Biochemist: How does a helix grip a surface that mixes methionines and aromatic rings with charged side chains and exposed backbone? That is the problem posed by this DUF2313 domain-containing protein from Cytophagales.

Target: MNNSTEGVTLSSAFVKDIIDLYEGKDSYQRELKRMANGLDLSSAMKFVPMETYNSMCNWIESQIGQANTRRLGRKIGATAYSGMLANGLITSDASPKEMMEGLAKVASMMIKDPEGRGWEILETAPKHIIMRRTQTFNSTLQFGLIDELIRKTKAVSPKVEYVKSVADGDEFDEYKISWF

Starting minibinder: MTEKEKEKLKQELKRMLVILRFELGRTQREMKKIKDDDDDDDEDNKKKYIKALKKLIKELKEAMEMIKKLLKALQ

Co-folded model of the target and the binder:
């Protein structure tokens, strides 16, 4: 049993958004709807199992590959940016540090984790930030999400790279975000 | 109500407010997308959809205001 998602729920909007992105691509949308069968997607206020969302994202990556999954993550990041701005969690001139703090805050509100897992800022320096994700999520999608968010700051030529990866046997994914 | 119960309620109301504001933004962007669509194959359906989106925006704003009032009352 995957303990990192036990008891973890998230806003149904995450599941609905993924399904809606595949409108017009019937075979993909049909499979995603099958995975979400029985879930209440009628309102973003409804919380659904994180395990279902992660399974859907992992399946998508198995079908479209890492590069396209990172692009999907950037689309999700753009939505997150707009929501963080509207909620006053960031401003339009947010620094890289302020952007990542906003990400950690909004994720903690959209995901209910009884163990309080989420985003942790491990290190802040003038030209980089190291982020750890302690909540299970599709790693490639998270890469793209962070990539989009740092690009919304004034950081020059930003780069995202793994420092640690669960796929490589590490306990948690850790991302280094750097810029000039 | 205990202080623990009061604090849990506040947290849930704040969560609801964040979610509703995300939905409001999504709805506003959808309405802008429809209005900017130069492919007007069915003007009547476009107008009906915009009207439905406007109604949803109003309902979302009303829900958000109610939650804000509840949060203020719990201070």
């Amino acid at each position: 049993m995957n303990n990192s998602t036990e008891g973890v729920t998230l806003s149904s909007a995450f599941v609905k958004d993924i399904i809606d992105l595949y409108e017009g691509k019937d075979s993909y949308q049909r499979e995603l709807k099958r995975m979400a069968n029985g879930l209440d997607l009628s309102s973003a206020m409804k919380f659904v199992p994180m395990e279902t969302y992660n399974s859907m994202c992992n399946w998508i990556e198995s079908q479209i590959g890492q590069a396209n999954t990172r692009r999907l993550g950037r689309k999700i990041g753009a939505t997150a940016y707009s929501g963080m701005l509207a909620n006053g969690l960031i401003t339009s001139d947010a620094s890289p540090k302020e952007m990542m703090e906003g990400l950690a805050k909004v994720a903690s509100m959209m995901i209910k984790d009884p163990e309080g897992r989420g985003w942790e800022i491990l290190e802040t320096a003038p030209k980089h930030i190291i982020m750890r994700r302690t909540q299970t999520f599709n790693s490639t999608l998270q890469f793209g999400l962070i990539d989009e968010l740092i690009r919304k700051t004034k950081a020059v030529s930003p780069k995202v790279e793994y420092v640690k990866s669960v796929a490589d046997g590490d306990e948690f994914d850790e991302y280094k975000i750097s810029w000039f | 109500m205990t202080e623990k119960e009061k604090e849990k309620l506040k947290q849930e109301l704040k969560r609801m407010l964040v979610i509703l504001r995300f939905e409001l933004g999504r709805t506003q962007r959808e309405m802008k997308k429809i209005k900017d669509d130069d492919d007007d194959d069915d003007e009547d359906n476009k107008k009906k959809y915009i009207k439905a989106l406007k109604k949803l925006i109003k309902e979302l704003k009303e829900a958000m205001e109610m939650i804000k009032k509840l949060l203020k009352a719990l201070q």

Structural biologist: The binder's first helix lays nonpolar side chains such as Ile19 and Phe22 against the site, flanked by arginines. Every structure and outcome here is a model's prediction, untested by experiment.

Biochemist: The first step, in that helix, puts tryptophan in place of Glu12, glutamate in place of Arg15 and histidine in place of Phe22. Is predicted binding tighter?

Structural biologist: No, far weaker, with no reliable pose. In the parent, Glu12 pairs with target Lys112, Arg15 hydrogen-bonds to the backbone of target Ser108 and Met109, and Phe22 covers target Ala80, Gly83 and Val106. Any of these could be the costly loss.

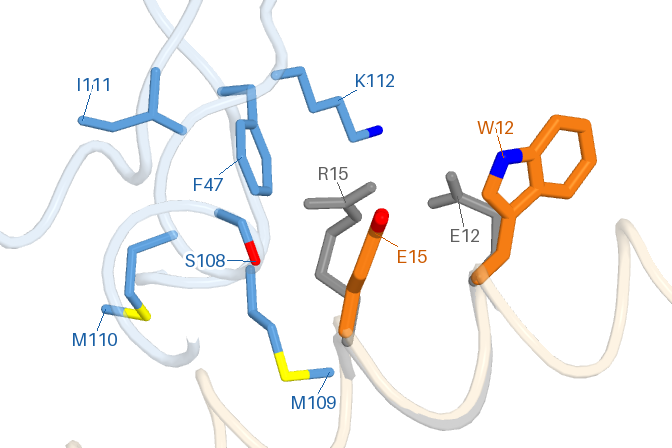
Glutamate in place of Arg15 and tryptophan in place of Glu12, overlaid on the parent's pose near target Met109 and Lys112, with old side chains gray, new ones orange and target residues blue. The close-ups each come from a single predicted structure, whose polar contacts are dashed; the discussion ignores those that don't recur across predictions.

Biochemist: Do glutamine in place of Met16, methionine in place of Gly25, arginine in place of Glu30 and, in the second helix, lysine in place of Leu56 improve complementarity?

Structural biologist: Yes, predicted binding improves, making this the parent. Met25 reaches target Thr79, Ser82 and Gly83, where glycine made no steady contact, and binder Arg29 gains a hydrogen bond to Ser82. That added coverage may outweigh placing Arg30 near target Lys16.

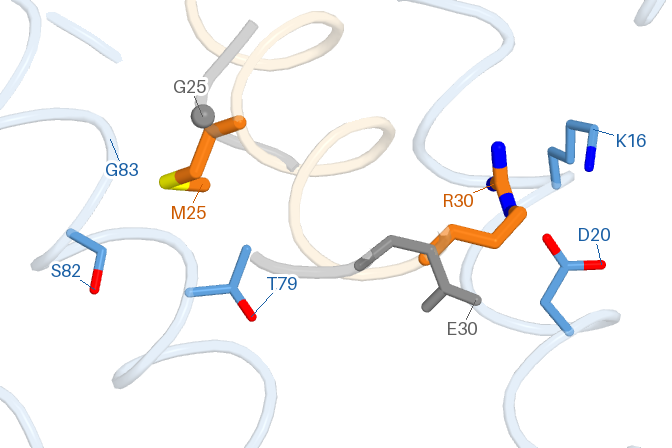
Methionine in place of Gly25 and arginine in place of Glu30, with target Lys16, Thr79, Ser82 and Gly83.

Biochemist: Is isoleucine in place of Lys14, with methionine in place of Arg15, leucine in place of Phe22 and lysine in place of Arg30, expected to enhance or reduce affinity?

Structural biologist: Expected to reduce it sharply, leaving no dependable pose. Methionine cannot reproduce Arg15's hydrogen bonds, and leucine lacks Phe22's broad face; both are plausible causes.

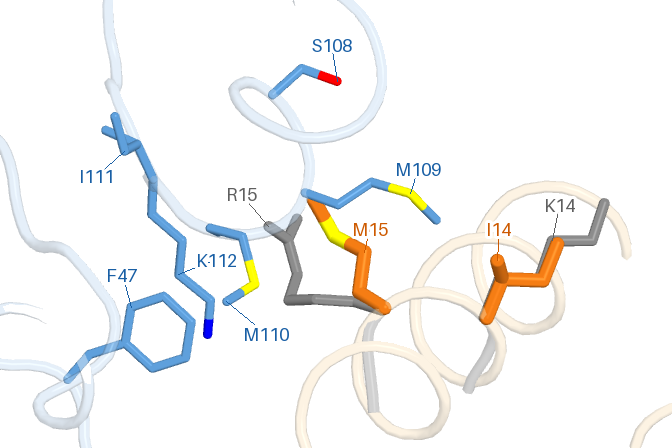
Methionine in place of Arg15 and isoleucine in place of Lys14, overlaid on the parent's pose near target Ser108, Met109 and Lys112.

Biochemist: Does arginine in place of Lys14, lysine in place of both Arg15 and Arg21, and isoleucine in place of Phe22 tighten binding?

Structural biologist: No, predicted binding is much weaker and the pose uncertain. The charges survive, but lysine lacks the branched hydrogen-bonding group that Arg21 offers target Asn87 and Arg15 offers the backbone. The lost ring could equally be responsible.

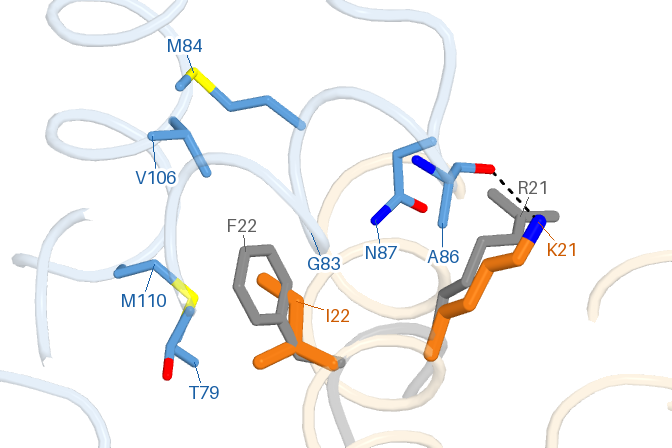
Isoleucine in place of Phe22 and lysine in place of Arg21, with target Gly83, Ala86, Asn87 and Val106.

Biochemist: Do valine in place of Ile19, tryptophan in place of Phe22 and, in the second helix, glutamate in place of Asn45 improve the fit?

Structural biologist: Yes, modelled binding improves, and all three carry forward. Trp22 keeps phenylalanine's contacts and adds target Phe14, Thr79 and Met110, suggesting that the larger ring fills the space better. Val19 retains isoleucine's partners, target Ala44, Met45, Phe47 and Met110. Glu45 makes no steady contact.

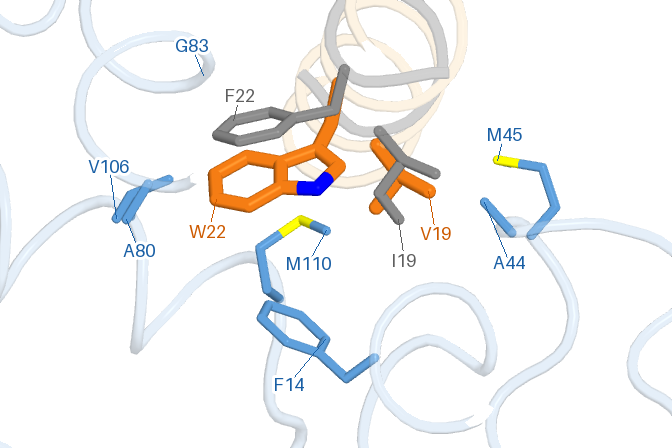
Tryptophan in place of Phe22 and valine in place of Ile19, with target Phe14, Met45, Val106 and Met110.

Biochemist: What is expected of glutamate in place of Arg15, isoleucine in place of Val19 and phenylalanine in place of Leu20?

Structural biologist: Lower affinity. Glu15 forms a salt bridge with target Lys112 but gives up arginine's backbone hydrogen bonds, possibly a poor trade. Ile19 loses touch with target Met110, while Phe20 simply inherits leucine's contact with target Met45.

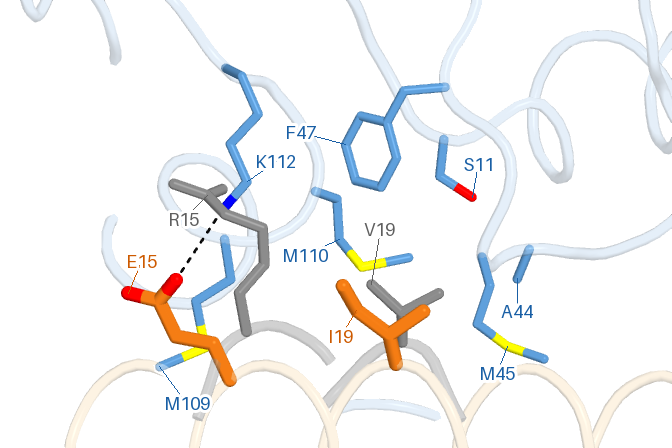
Isoleucine in place of Val19 and glutamate in place of Arg15, with target Met45, Met109, Met110 and Lys112.

Biochemist: With glutamate in place of Lys14 and glutamine in place of Tyr49, is binding tighter?

Structural biologist: No, it is predicted to be about as tight, so the parent stays. Either residue at 14 only grazes target Met109, and position 49, in the second helix, has no steady partner.

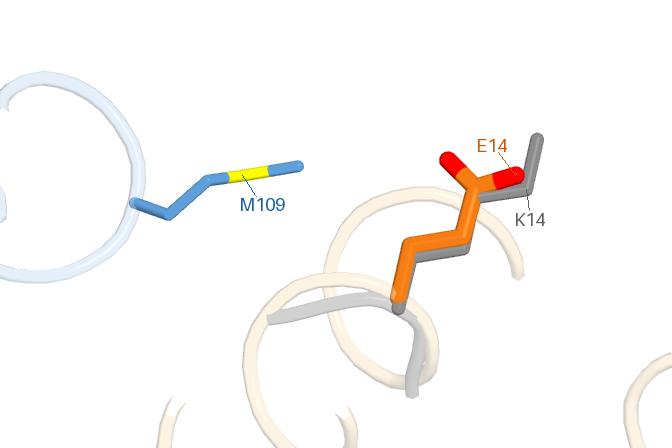
Glutamate in place of Lys14, beside target Met109.

Biochemist: Do glutamate in place of Val18, asparagine in place of Arg21 and leucine in place of Arg29 improve complementarity?

Structural biologist: No, predicted binding worsens greatly. Asn21 gains hydrogen bonds to target Ala86 and Asn87, but Glu18 loses valine's backbone bond to Asn87 and sets a charge against target Met109, probably at a desolvation cost. Binder Trp22 also loses target Phe14 and Thr79. Position 29 stays peripheral.

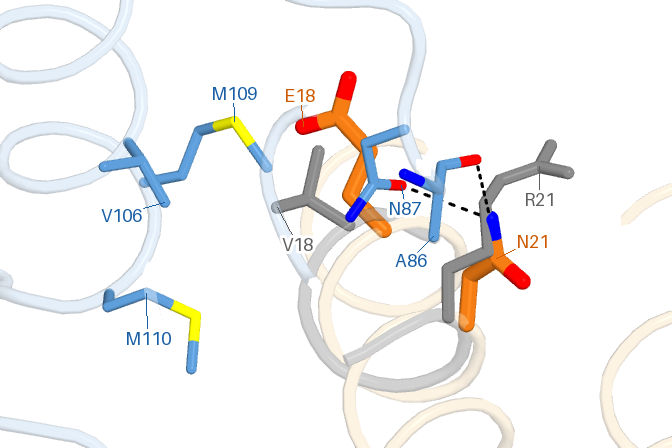
Glutamate in place of Val18 and asparagine in place of Arg21, with target Ala86, Asn87 and Met109.

Biochemist: Are alanine in place of Gln16 and valine in place of Arg26 expected to enhance or reduce affinity?

Structural biologist: Expected to enhance it, giving a new parent. Ala16 still meets target Met45, while Val26 forfeits a salt bridge with target Asp17. However, binder Glu23 gains contact with target Ser43 and a hydrogen bond to the Ala44 backbone, and binder Arg30 pairs with the target's own Glu23. Smaller side chains may let the helix settle differently.

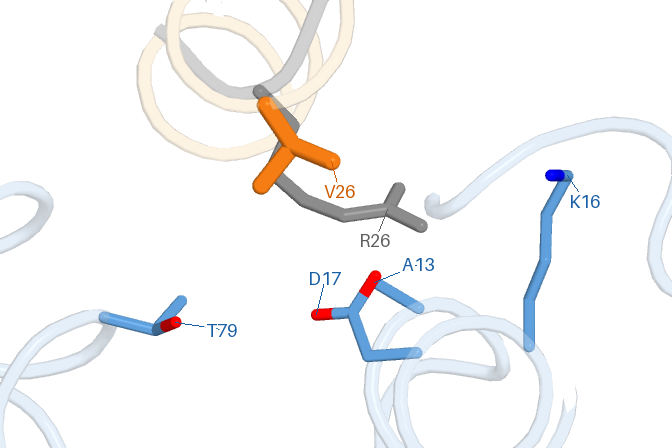
Valine in place of Arg26, with target Ala13, Asp17 and Thr79.

Biochemist: Does phenylalanine in place of both Leu17 and Val26, with methionine in place of Glu23 and isoleucine in place of Arg30, bind more tightly?

Structural biologist: No, far less tightly in the model, which finds no convincing pose. The side chains behind that hydrogen bond and salt bridge are gone, and rings may crowd positions that previously only brushed the target.

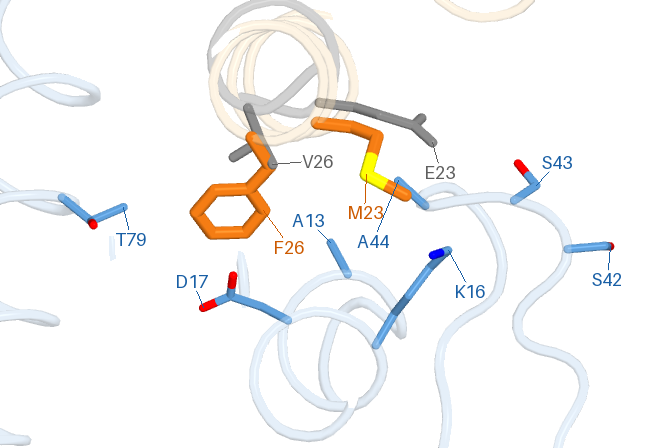
Methionine in place of Glu23 and phenylalanine in place of Val26, with target Asp17, Ser43 and Ala44.

Biochemist: Do glutamate in place of Lys14, tyrosine in place of Trp22, threonine in place of Val26 and glutamine in place of Arg29 improve the fit?

Structural biologist: No, computed binding worsens. Tyr22 misses target Ala80 and Val106, and Gln29 lacks the hydrogen bond that arginine makes to target Thr79 in the parent. Either could matter, since positions 14 and 26 remain marginal.

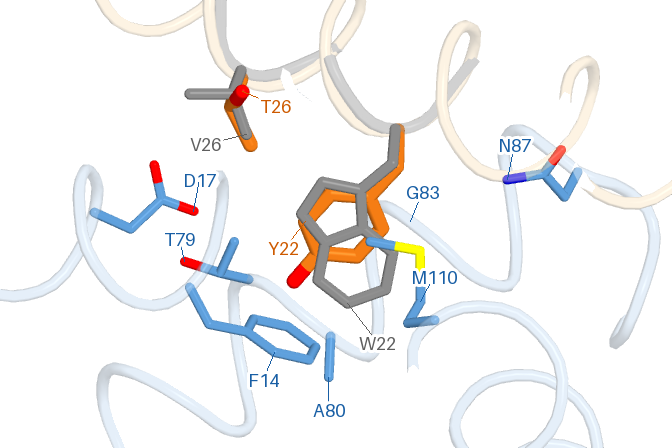
Tyrosine in place of Trp22 and threonine in place of Val26, with target Phe14, Thr79, Ala80 and Met110.

Biochemist: What is expected of isoleucine in place of both Arg15 and Val26, leucine in place of Arg21 and phenylalanine in place of Glu23?

Structural biologist: Much lower affinity. Phe23, Ile26 and Leu21 all touch more of the target, but the hydrogen bonds from positions 15 and 23 to its backbone disappear. Nonpolar contact seemingly cannot compensate.

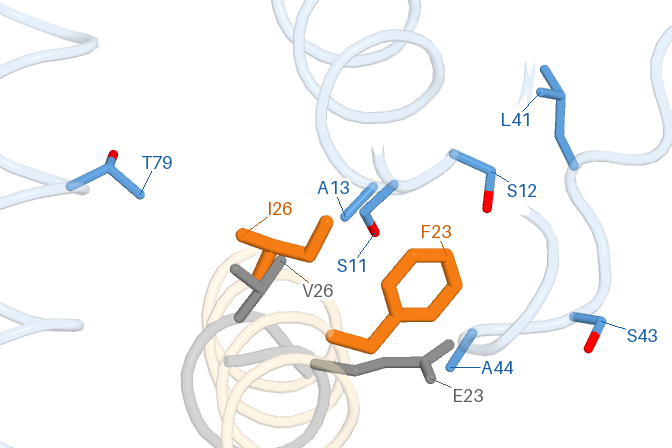
Phenylalanine in place of Glu23 and isoleucine in place of Val26, with target Ser12, Ala13, Ser43 and Ala44.

Biochemist: With glutamate in place of both Ala16 and Lys56, leucine in place of Val18 and threonine in place of Leu20, is binding tighter?

Structural biologist: No, it is predicted to be weaker. Leu18 adds target Met110, but Thr20 largely withdraws from target Met45 while Glu16 puts a charge beside it, probably an unfavorable exchange. Glu56 also drops lysine's hydrogen bond to the target's Ser42 backbone.

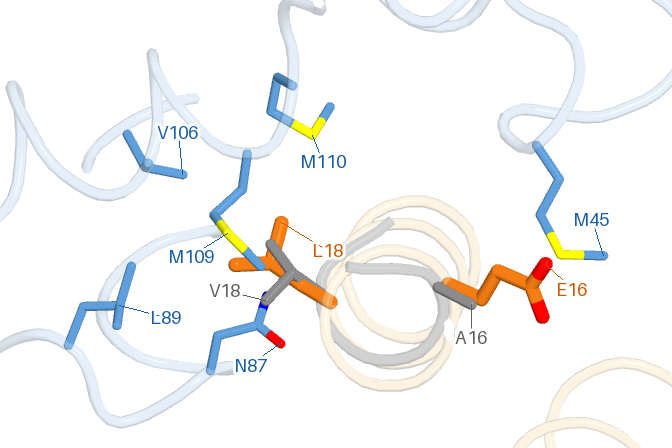
Leucine in place of Val18 and glutamate in place of Ala16, with target Met45, Asn87, Met109 and Met110.

Biochemist: Do serine in place of Lys14, arginine in place of Glu23, isoleucine in place of Val26 and glutamate in place of Lys56 improve complementarity?

Structural biologist: No, predicted binding falls steeply. Arg23 forms salt bridges with target Asp17 and Asp20, but approaches the positive target Lys16. The bonds to the target's Ala44 and Ser42 backbone are both lost, which may outweigh the new pairings.

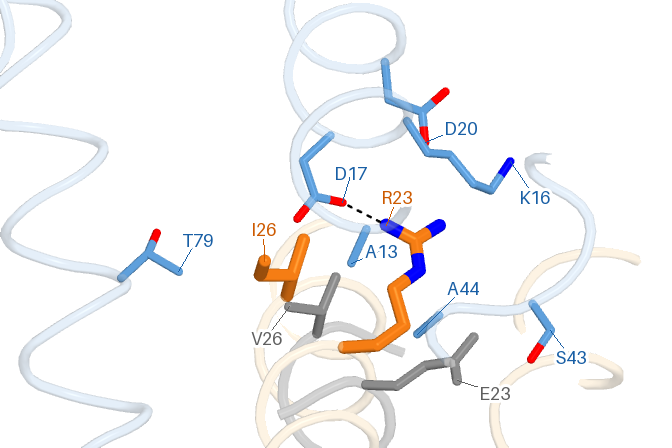
Arginine in place of Glu23 and isoleucine in place of Val26, with target Lys16, Asp17, Asp20 and Ala44.

Biochemist: Are glutamate in place of Lys14, threonine in place of Leu17 and arginine in place of Glu23 expected to enhance or reduce affinity?

Structural biologist: Expected to reduce it greatly. Arg23 again pairs with target Asp17, sits near Lys16 and loses the Ala44 bond. Glu14 appeared harmless earlier and position 17 only skims target Asn87, so Arg23 is the likeliest cause, though it is not isolated.

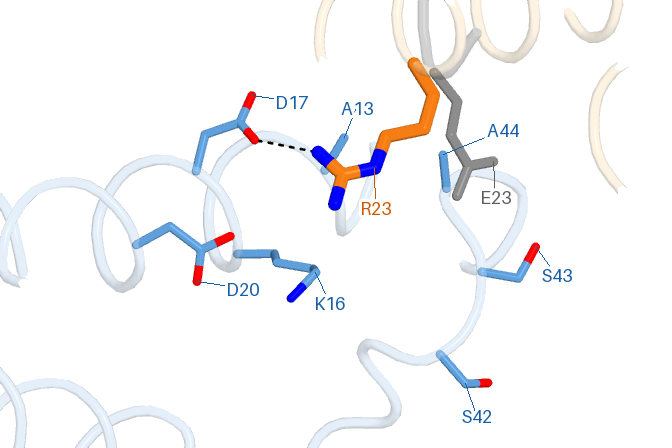
Arginine in place of Glu23, with target Lys16, Asp17 and Ala44.

Biochemist: Which design comes out best?

Structural biologist: The parent carrying Ala16, Val19, Trp22, Met25, Val26, Arg30, Glu45 and Lys56. It has a confidently modelled interface and far better predicted binding than the start.

Final sequence: MTEKEKEKLKQELKRALVVLRWELMVTQRRMKKIKDDDDDDDEDEKKKYIKALKKKIKELKEAMEMIKKLLKALQ

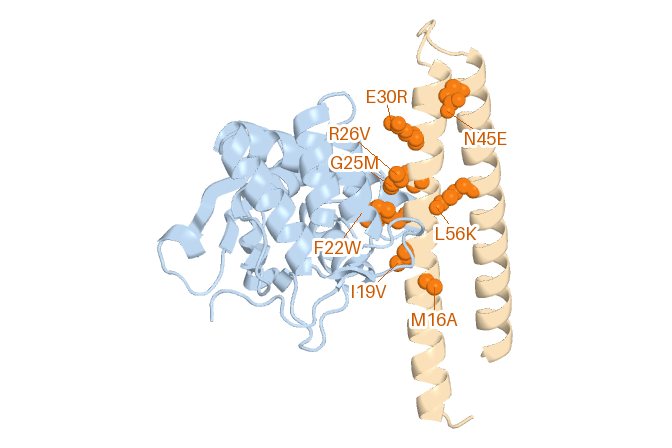
The final complex, with the target pale blue, the binder pale orange and side chains that differ from the start as orange spheres.

Biochemist: So what does this target want?

Structural biologist: The predictions favor a nonpolar center: tryptophan at binder position 22, spanning target Phe14, Val106 and Met110, with Val18, Val19 and Leu20 against the target's methionines and Met25 by its Ser82. Around this they favor hydrogen bonds to target backbone from Arg15, Glu23 and Lys56, with Arg21, Arg29 and Arg30 meeting polar target residues, and small side chains at 16 and 26.

They disfavor smaller side chains at 22, glutamate at 16 or 18, and trading Arg15 or Glu23 for bulk or a new salt bridge. Because the substitutions come in groups, each of these individual preferences remains an inference.